# Minibinder design against a bacterial Rieske domain-containing protein

Target, a bacterial Rieske domain-containing protein: MWTRKMIRGMKIPRGEGQIEGGSGMGRVSAGNKLNEGEMRVLDIEGTKVSIAAAGGSLYAFDDACTHMGCSLGEGQLEGTTVTCPCHGSQFDVTSGAVIRGPAQQPVRVRSVQIEGDDLLVES

Starting binder: QPHYTREEIRELIRNDIEDSEEFLREGRFMPKSQKRYINKLREMVEELPDEELSEEDRKYFLERLEQLEKLYDEAVERERRAQ

Folding the sequences together gives this model.
Amino acid sequence: MWTRKMIRGMKIPRGEGQIEGGSGMGRVSAGNKLNEGEMRVLDIEGTKVSIAAAGGSLYAFDDACTHMGCSLGEGQLEGTTVTCPCHGSQFDVTSGAVIRGPAQQPVRVRSVQIEGDDLLVES
Amino acid sequence: QPHYTREEIRELIRNDIEDSEEFLREGRFMPKSQKRYINKLREMVEELPDEELSEEDRKYFLERLEQLEKLYDEAVERERRAQ
């Protein structure tokens, strides 16, 4: 699905459930608790953002792997290392740095914080 | 809006298949995720319109995907025997 959208140049339609406009932070429902080692993909103002629970902290980063655009949030998280499910690129979720190719560029990390039942994510 | 040429799409698909083969050979096997991705690749090759992927290239890549799927099945069997 995401590989087709990359190739065709199509944008994923933005969810119309954006709660706050695009000045700095998007707000989404936190949903069920995210346990250690789990990830979830969110749509923040038309951009897919992964959140990951690691080491008692919550991290946010762009969901698209910098290699071919595959979903990092659908991959595997081990400690603070996410593995892309398509070609095995690995990134450090705390910094976005590439740990292992074939990806060669870091992913963008974003600030995230829990407020009540919501998440506030840098947009 | 950016568009890819047929040539660019062919190169993207070729590289994707090659990188998928390399990932399978590395031994860091993620069976559910890799199968799902290989299925998405096949779906894309089957569904791209002729304007984006020629029938000749589609046939070639469907043959390459059969080989990749065989490599996946061999990896599944290898992991089963190692357990």

All structures here are computed, and every effect on binding is a judgment from the modelled interface rather than a measurement.

## Design 1

The mutation is asparagine 15 to threonine, in the binder's first helix, where Asn15 only grazes the target's Met68. Checked in silico, it looks like an upgrade, and this design becomes the parent sequence.

Thr15 rests against Met68, probably because its methyl group suits that nonpolar side chain better than an amide does. Elsewhere, binder Gln34 gains a hydrogen bond to the backbone of target Cys86, while the backbone of binder Asp16 loses its bond to target His87.

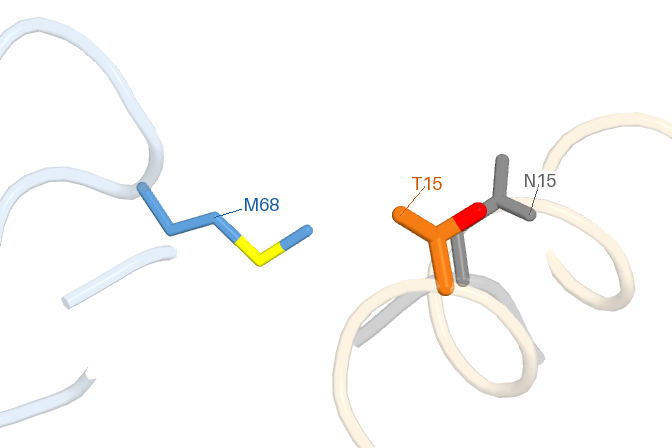
Asparagine 15 to threonine beside target Met68, with the old side chain gray, the new one orange and the target blue. These views use one predicted model apiece and draw its polar contacts as dashes; the text goes by what most predictions agree on, which may be fewer bonds.

## Design 2

Tyrosine 4 to valine alters the binder's opening loop, where Tyr4 lies against target Met6 and Ile7. The change seems to hurt predicted binding, so the parent sequence stays.

Val4 reaches only Ile7. Farther off, binder Arg28 leaves target Gly88 and Arg100 for Glu78 and Thr83. That rearrangement may matter more than the local loss, though the contacts do not explain why it happens.

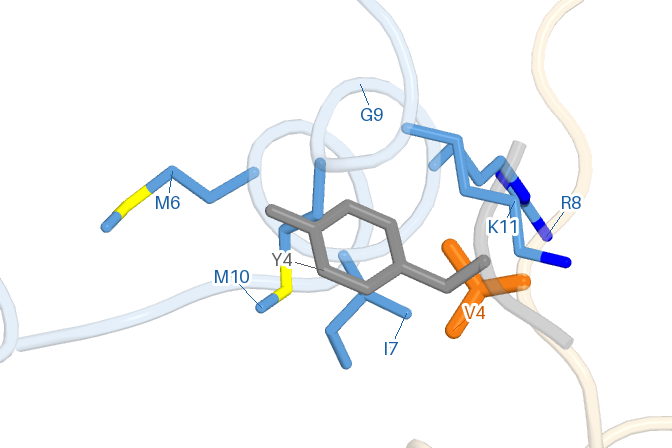
Tyrosine 4 to valine, with target residues Met6 through Lys11.

## Design 3

Aspartate 16 to serine replaces a first-helix residue that hydrogen bonds to target Trp2 and His87 and leans on Met68. What this does, in the prediction, is sharply reduce binding, and it is dropped.

Ser16 bonds to His87 only through its backbone, the binder shifts, and its Gln34 loses the bond to target Cys86. Serine is probably too short to bridge the tryptophan and histidine rings as the carboxylate does.

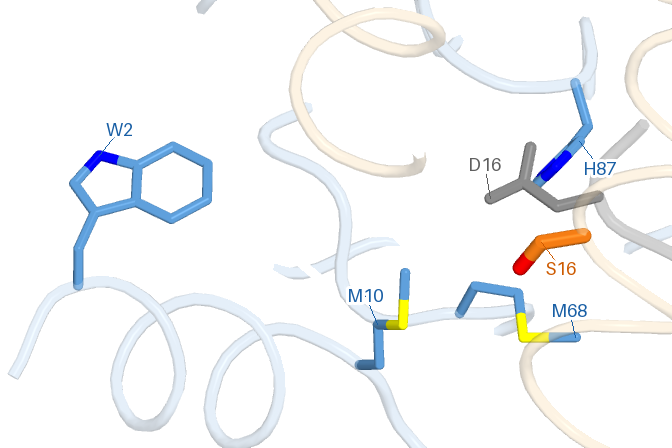
Aspartate 16 to serine, with target Trp2, Met68 and His87.

## Design 4

This design combines proline 2 to glycine, aspartate 16 to asparagine, glutamine 34 to aspartate and tyrosine 37 to isoleucine. Binder Pro2 brushes target Gly9, and Asp16 bridges target Trp2 and His87. In the binder's second helix, Gln34 bonds to target Cys86, and Tyr37 covers target Met1, Cys70, Cys86 and His87. Compared with the parent sequence, the set produces far looser predicted binding and is discarded.

No reliable placement of the binder emerges. Disturbing both helices around His87 is a plausible cause, but no single mutation can be blamed.

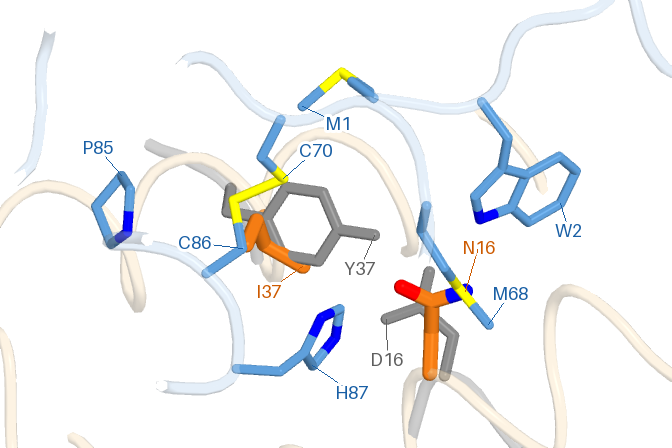
Tyrosine 37 to isoleucine and aspartate 16 to asparagine, laid onto the parent's pose near target Trp2, Cys86 and His87.

## Design 5

Arginine 28 to glycine and methionine 30 to proline alter the loop after the binder's first helix. Arg28 hydrogen bonds to the backbone of target Gly88 and lies against Arg100 despite their like charges; Met30 touches target Gly75, Gln76, Thr83 and Pro85. Checked computationally, the pair looks like a major downgrade and is not kept.

Neither new residue holds on to the target, and the binder moves. Besides removing long side chains, flexible glycine and rigid proline may reshape the loop.

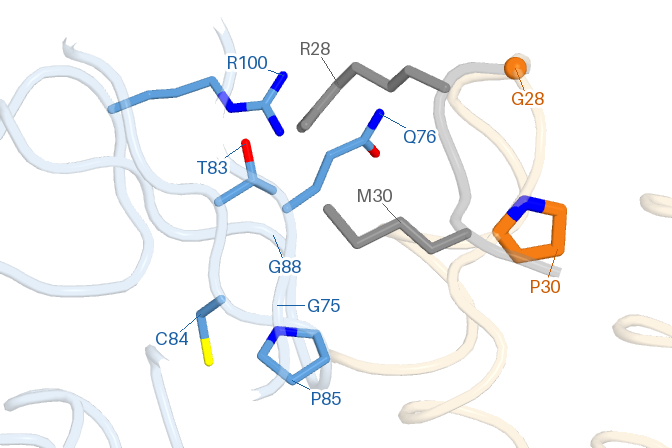
Methionine 30 to proline and arginine 28 to glycine, with target Gln76, Pro85, Gly88 and Arg100.

## Design 6

Methionine 30 to glutamine comes with lysine 70 to arginine, aspartate 73 to asparagine and glutamate 79 to lysine. Binder Met30 sits on the target patch around Gln76 and Pro85; the others, in the third helix, make no lasting target contact. The changes seem to help modelled binding, and all four enter the parent sequence.

Gln30 touches only Gln76, and the third-helix positions stay off the interface. The contacts do not explain the gain, but they suggest that methionine's broader coverage is dispensable.

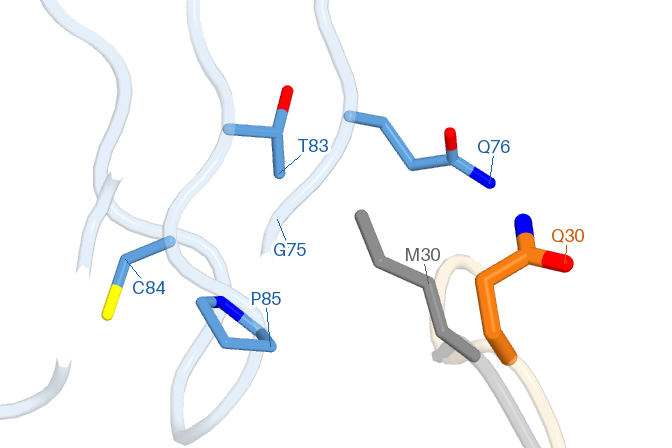
Methionine 30 to glutamine, with target Gly75, Gln76, Thr83 and Pro85.

## Design 7

The mutations are tyrosine 4 to lysine and tyrosine 37 to lysine. Binder Tyr4 touches target Met6 and Ile7, pairing backbones with the latter, while Tyr37 covers target Met1, Cys70, Cys86 and His87. What the pair does, basically, is leave predicted binding about as it was. The parent sequence stands.

Lys4 comes away from the target, Lys37 keeps only Cys86, and the binder shifts. Its Ile9 loses target Ile7, and its Leu12 and Ile13 lose target Trp2. A new hydrogen bond from binder Gln34 to the backbone of target Pro85 may partly compensate.

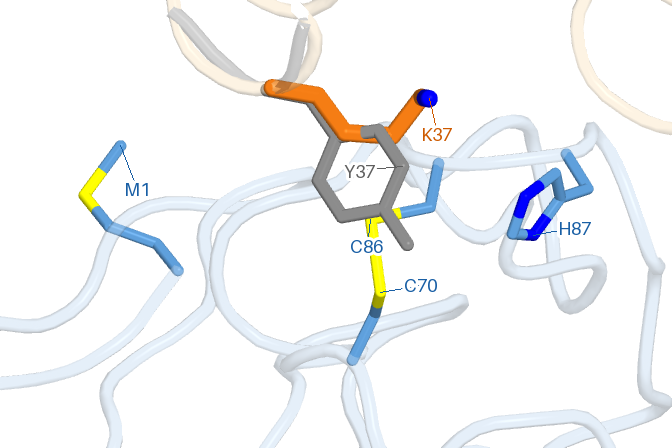
Tyrosine 37 to lysine, with target Met1, Cys70, Cys86 and His87.

## Design 8

Aspartate 19 to glutamate lengthens a first-helix side chain that hydrogen bonds to target His67 and nestles among His67, His87 and Pro102. Against the parent sequence, it produces much looser computed binding and is set aside.

Glu19 still bonds to His67 and touches His87, but loses the close fit with His67 and Pro102; binder Gln30 also leaves target Gln76. Since the charge is unchanged, the site probably selects for length.

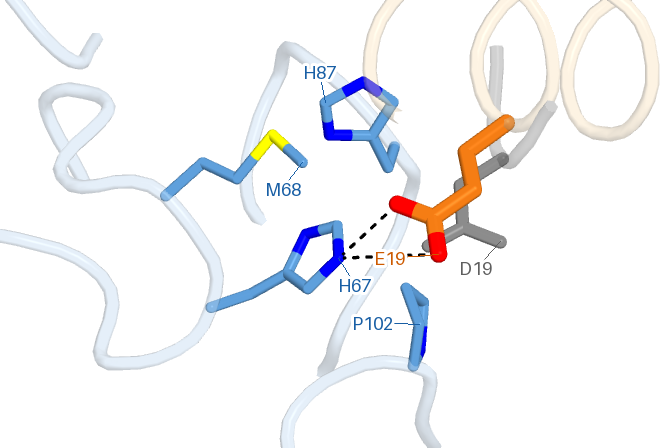
Aspartate 19 to glutamate, with target His67, His87 and Pro102.

## Design 9

This design takes phenylalanine 23 to methionine, glutamine 34 to glutamate, tyrosine 37 to isoleucine and methionine 44 to phenylalanine. The binder's first-helix Phe23 lies across target Cys86, His87 and Gly88. From its second helix, Gln34 and Tyr37 also meet Cys86, and Met44 meets target Trp2 and Thr3. In silico, this looks like a steep downgrade, and the parent sequence is retained.

The binder has no dependable bound position. Changing several partners of Cys86 together may be responsible.

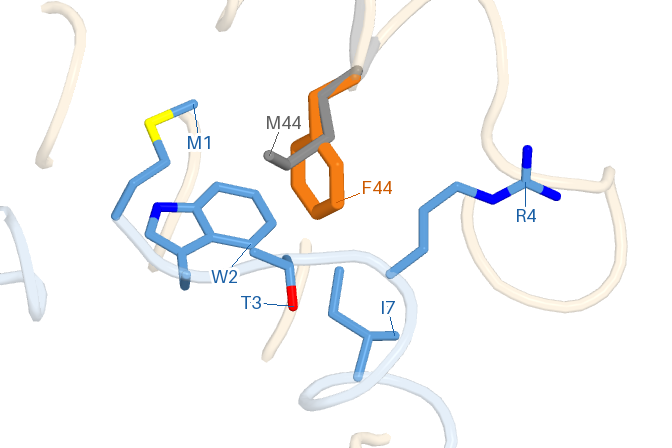
Methionine 44 to phenylalanine, overlaid on the parent's pose near target Trp2, Thr3 and Arg4.

## Design 10

Aspartate 19 to phenylalanine joins serine 20 to tyrosine, phenylalanine 23 to serine and glutamine 30 to valine. Binder Asp19 and Ser20 hydrogen bond to target His67 and His87 respectively, Phe23 covers His87, and Gln30 touches target Gln76. The combination seems to hurt predicted binding badly and goes no further.

The complex is too uncertain to assign contacts. Bulky rings in place of small polar groups probably crowd the histidines, though the effects cannot be separated.

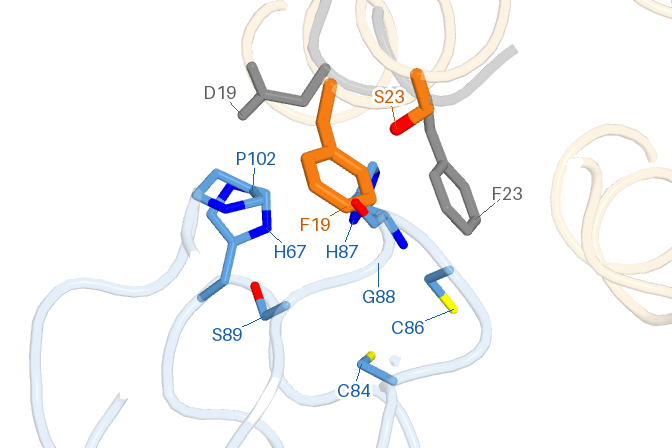
Aspartate 19 to phenylalanine and phenylalanine 23 to serine, laid onto the parent's pose near target His67, Cys86 and His87.

## Design 11

The mutations are glutamate 26 to glutamine, glutamine 34 to arginine, leucine 41 to phenylalanine and leucine 48 to glycine. In the binder, first-helix Glu26 forms a salt bridge with target Arg100, Gln34 bonds to target Cys86, second-helix Leu41 skims target Met1 and Trp2, and loop residue Leu48 touches target Ile7. What these mutations do is greatly reduce expected binding, so none is kept.

Arg34 preserves the bond and Phe41 settles against Trp2, but Gln26 scarcely reaches Arg100 and Gly48 loses Ile7. The binder shifts, costing its Leu12 and Asp16 their hold on Trp2. Any of these losses could contribute.

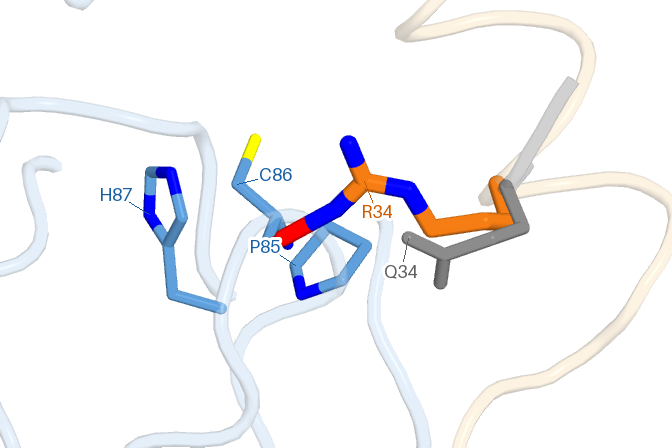
Glutamine 34 to arginine, with target Pro85, Cys86 and His87.

## Design 12

Isoleucine 13 to valine shortens a first-helix residue resting on target Trp2. Compared with the parent sequence, it produces roughly equivalent predicted binding and is not adopted.

Binder Val13 makes no stable target contact, and neighboring Leu12 also loses Trp2. These particular contacts apparently contribute little.

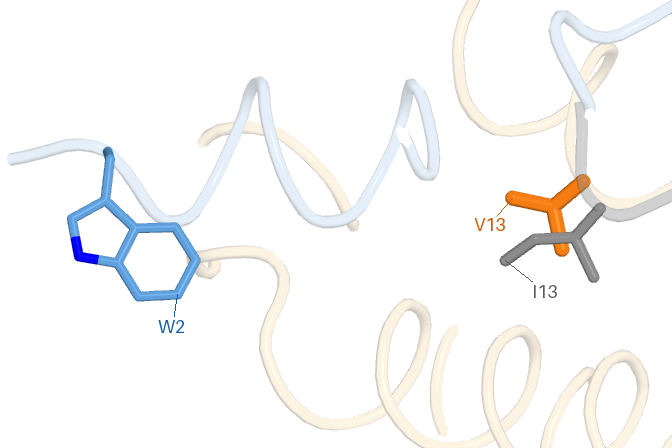
Isoleucine 13 to valine beside target Trp2.

## Design 13

Phenylalanine 23 to leucine accompanies arginine 28 to glutamine, glutamine 30 to threonine and proline 49 to aspartate. Binder Phe23 and Arg28 converge on target Gly88, Gln30 meets target Gln76, and loop residue Pro49 grazes target Arg8. Evaluated in silico, the set looks like a large downgrade and is dropped.

No convincing docked arrangement appears. Losing both the ring and the arginine around Gly88 is one possible reason.

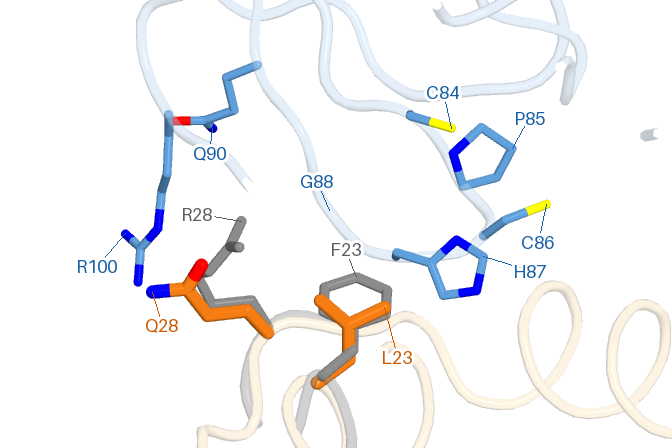
Phenylalanine 23 to leucine and arginine 28 to glutamine, overlaid on the parent's pose near target His87, Gly88 and Arg100.

## Design 14

Glutamine 34 to glutamate and glutamate 47 to threonine both fall in the binder's second helix. Gln34 bonds to the backbone of target Cys86, while Glu47 only brushes target Arg4. The pair seems to hurt modelled binding severely, leaving the parent sequence unchanged.

The binder cannot be placed with confidence. Glutamate lacks the amide that lets glutamine donate a hydrogen bond to a backbone carbonyl, a plausible cause, although position 47 may also contribute.

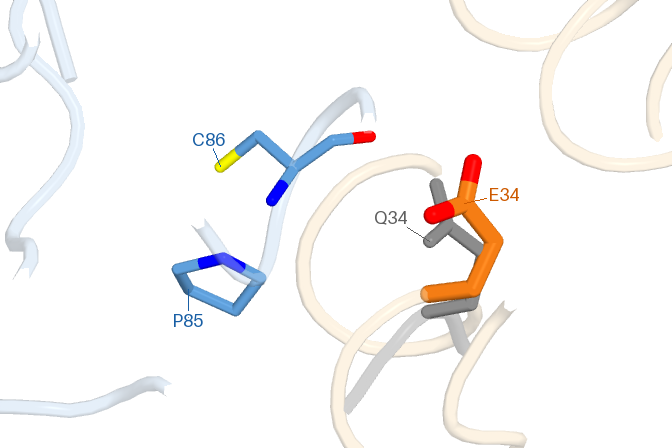
Glutamine 34 to glutamate, laid onto the parent's pose near target Pro85 and Cys86.

## Design 15

Phenylalanine 23 to proline replaces the first-helix ring lying over target Cys86, His87 and Gly88. What this does is cut predicted binding drastically, and it is discarded.

No trustworthy bound geometry remains. Proline removes the aromatic surface and tends to break helices, so either lost contact or a distorted binder could be responsible.

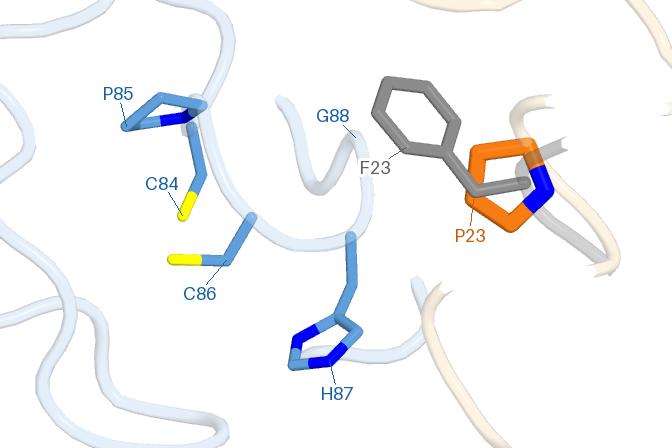
Phenylalanine 23 to proline, with target residues Cys84 through Gly88.

## Design 16

This design makes serine 20 to histidine, phenylalanine 23 to leucine, leucine 48 to phenylalanine and proline 49 to glutamate mutations. Binder Ser20 and Phe23 engage target His87, Leu48 touches target Ile7, and Pro49 skims target Arg8. Relative to the parent sequence, it produces far looser computed binding and is not carried forward.

The binder's position is unresolved. Changing its residues beside His87 may spoil the fit, but the loop mutations cannot be ruled out.

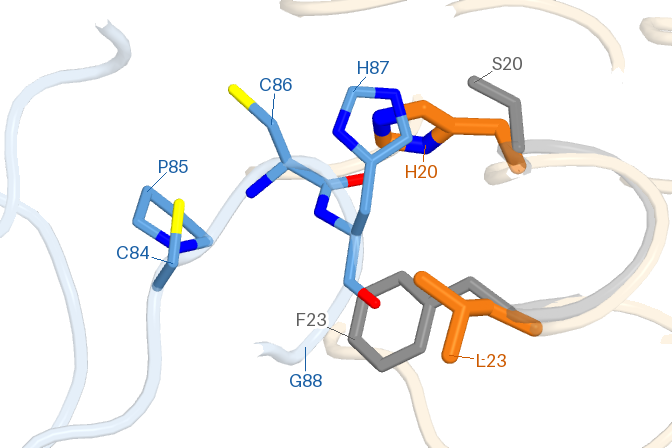
Phenylalanine 23 to leucine and serine 20 to histidine, overlaid on the parent's pose near target Cys86, His87 and Gly88.

## Design 17

Isoleucine 13 to methionine is paired with glutamate 43 to lysine. Binder Ile13 rests on target Trp2, while Glu43, in the second helix, has no persistent target contact. Checked in silico, the pair looks like an upgrade, and both join the parent sequence.

Met13 stays on Trp2 and binder Ile9 now reaches it too, while binder Tyr4 loses target Met6. Lys43 remains off the interface. Flexible methionine may let the helix fit around the tryptophan better, though the charge change could also contribute.

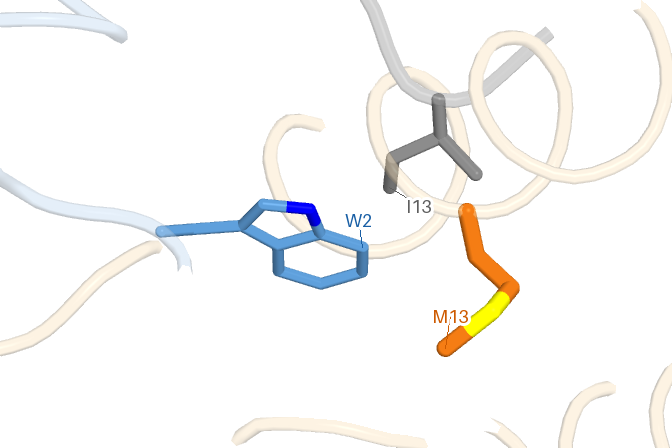
Isoleucine 13 to methionine beside target Trp2.

## What this target wants from a binder

Design 17 is the best overall, with far better predicted binding than the start. It carries Met13, Thr15, Gln30, Lys43, Arg70, Asn73 and Lys79.

Final binder: QPHYTREEIRELMRTDIEDSEEFLREGRFQPKSQKRYINKLRKMVEELPDEELSEEDRKYFLERLEQLERLYNEAVERKRRAQ

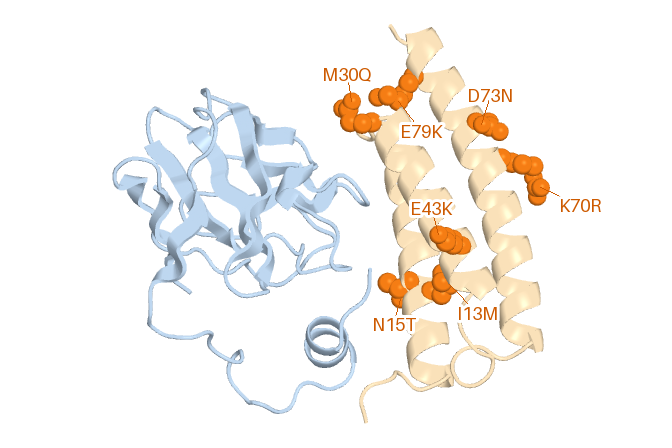
The final complex, with the target pale blue, the binder pale orange and side chains that differ from the start as orange spheres.

The predictions favor short acids on the binder's first helix: Asp16 bridging target Trp2 and His87, and Asp19 fitted against target His67. Single mutations support both, as they do a small, partly nonpolar threonine at position 15 against target Met68.

With less certainty, since most evidence comes from combined mutations, they favor the binder's small Ser20 and aromatic Phe23 at target His87, its Arg28 and Gln34 as hydrogen bond donors to the target backbone, and its acidic Glu26 opposite target Arg100. Nonpolar side chains at binder positions 9, 12, 13 and 44 surround target Trp2. Positions 13 and 30 allow some variation, and lysines at 4 and 37 are tolerated together.

The predictions argue against valine at binder position 4, serine at 16, a longer acid at 19 and proline at 23. Acids at 34, bulky residues at 20, and glycine at 28 with proline at 30 also look best avoided, though none appears in isolation.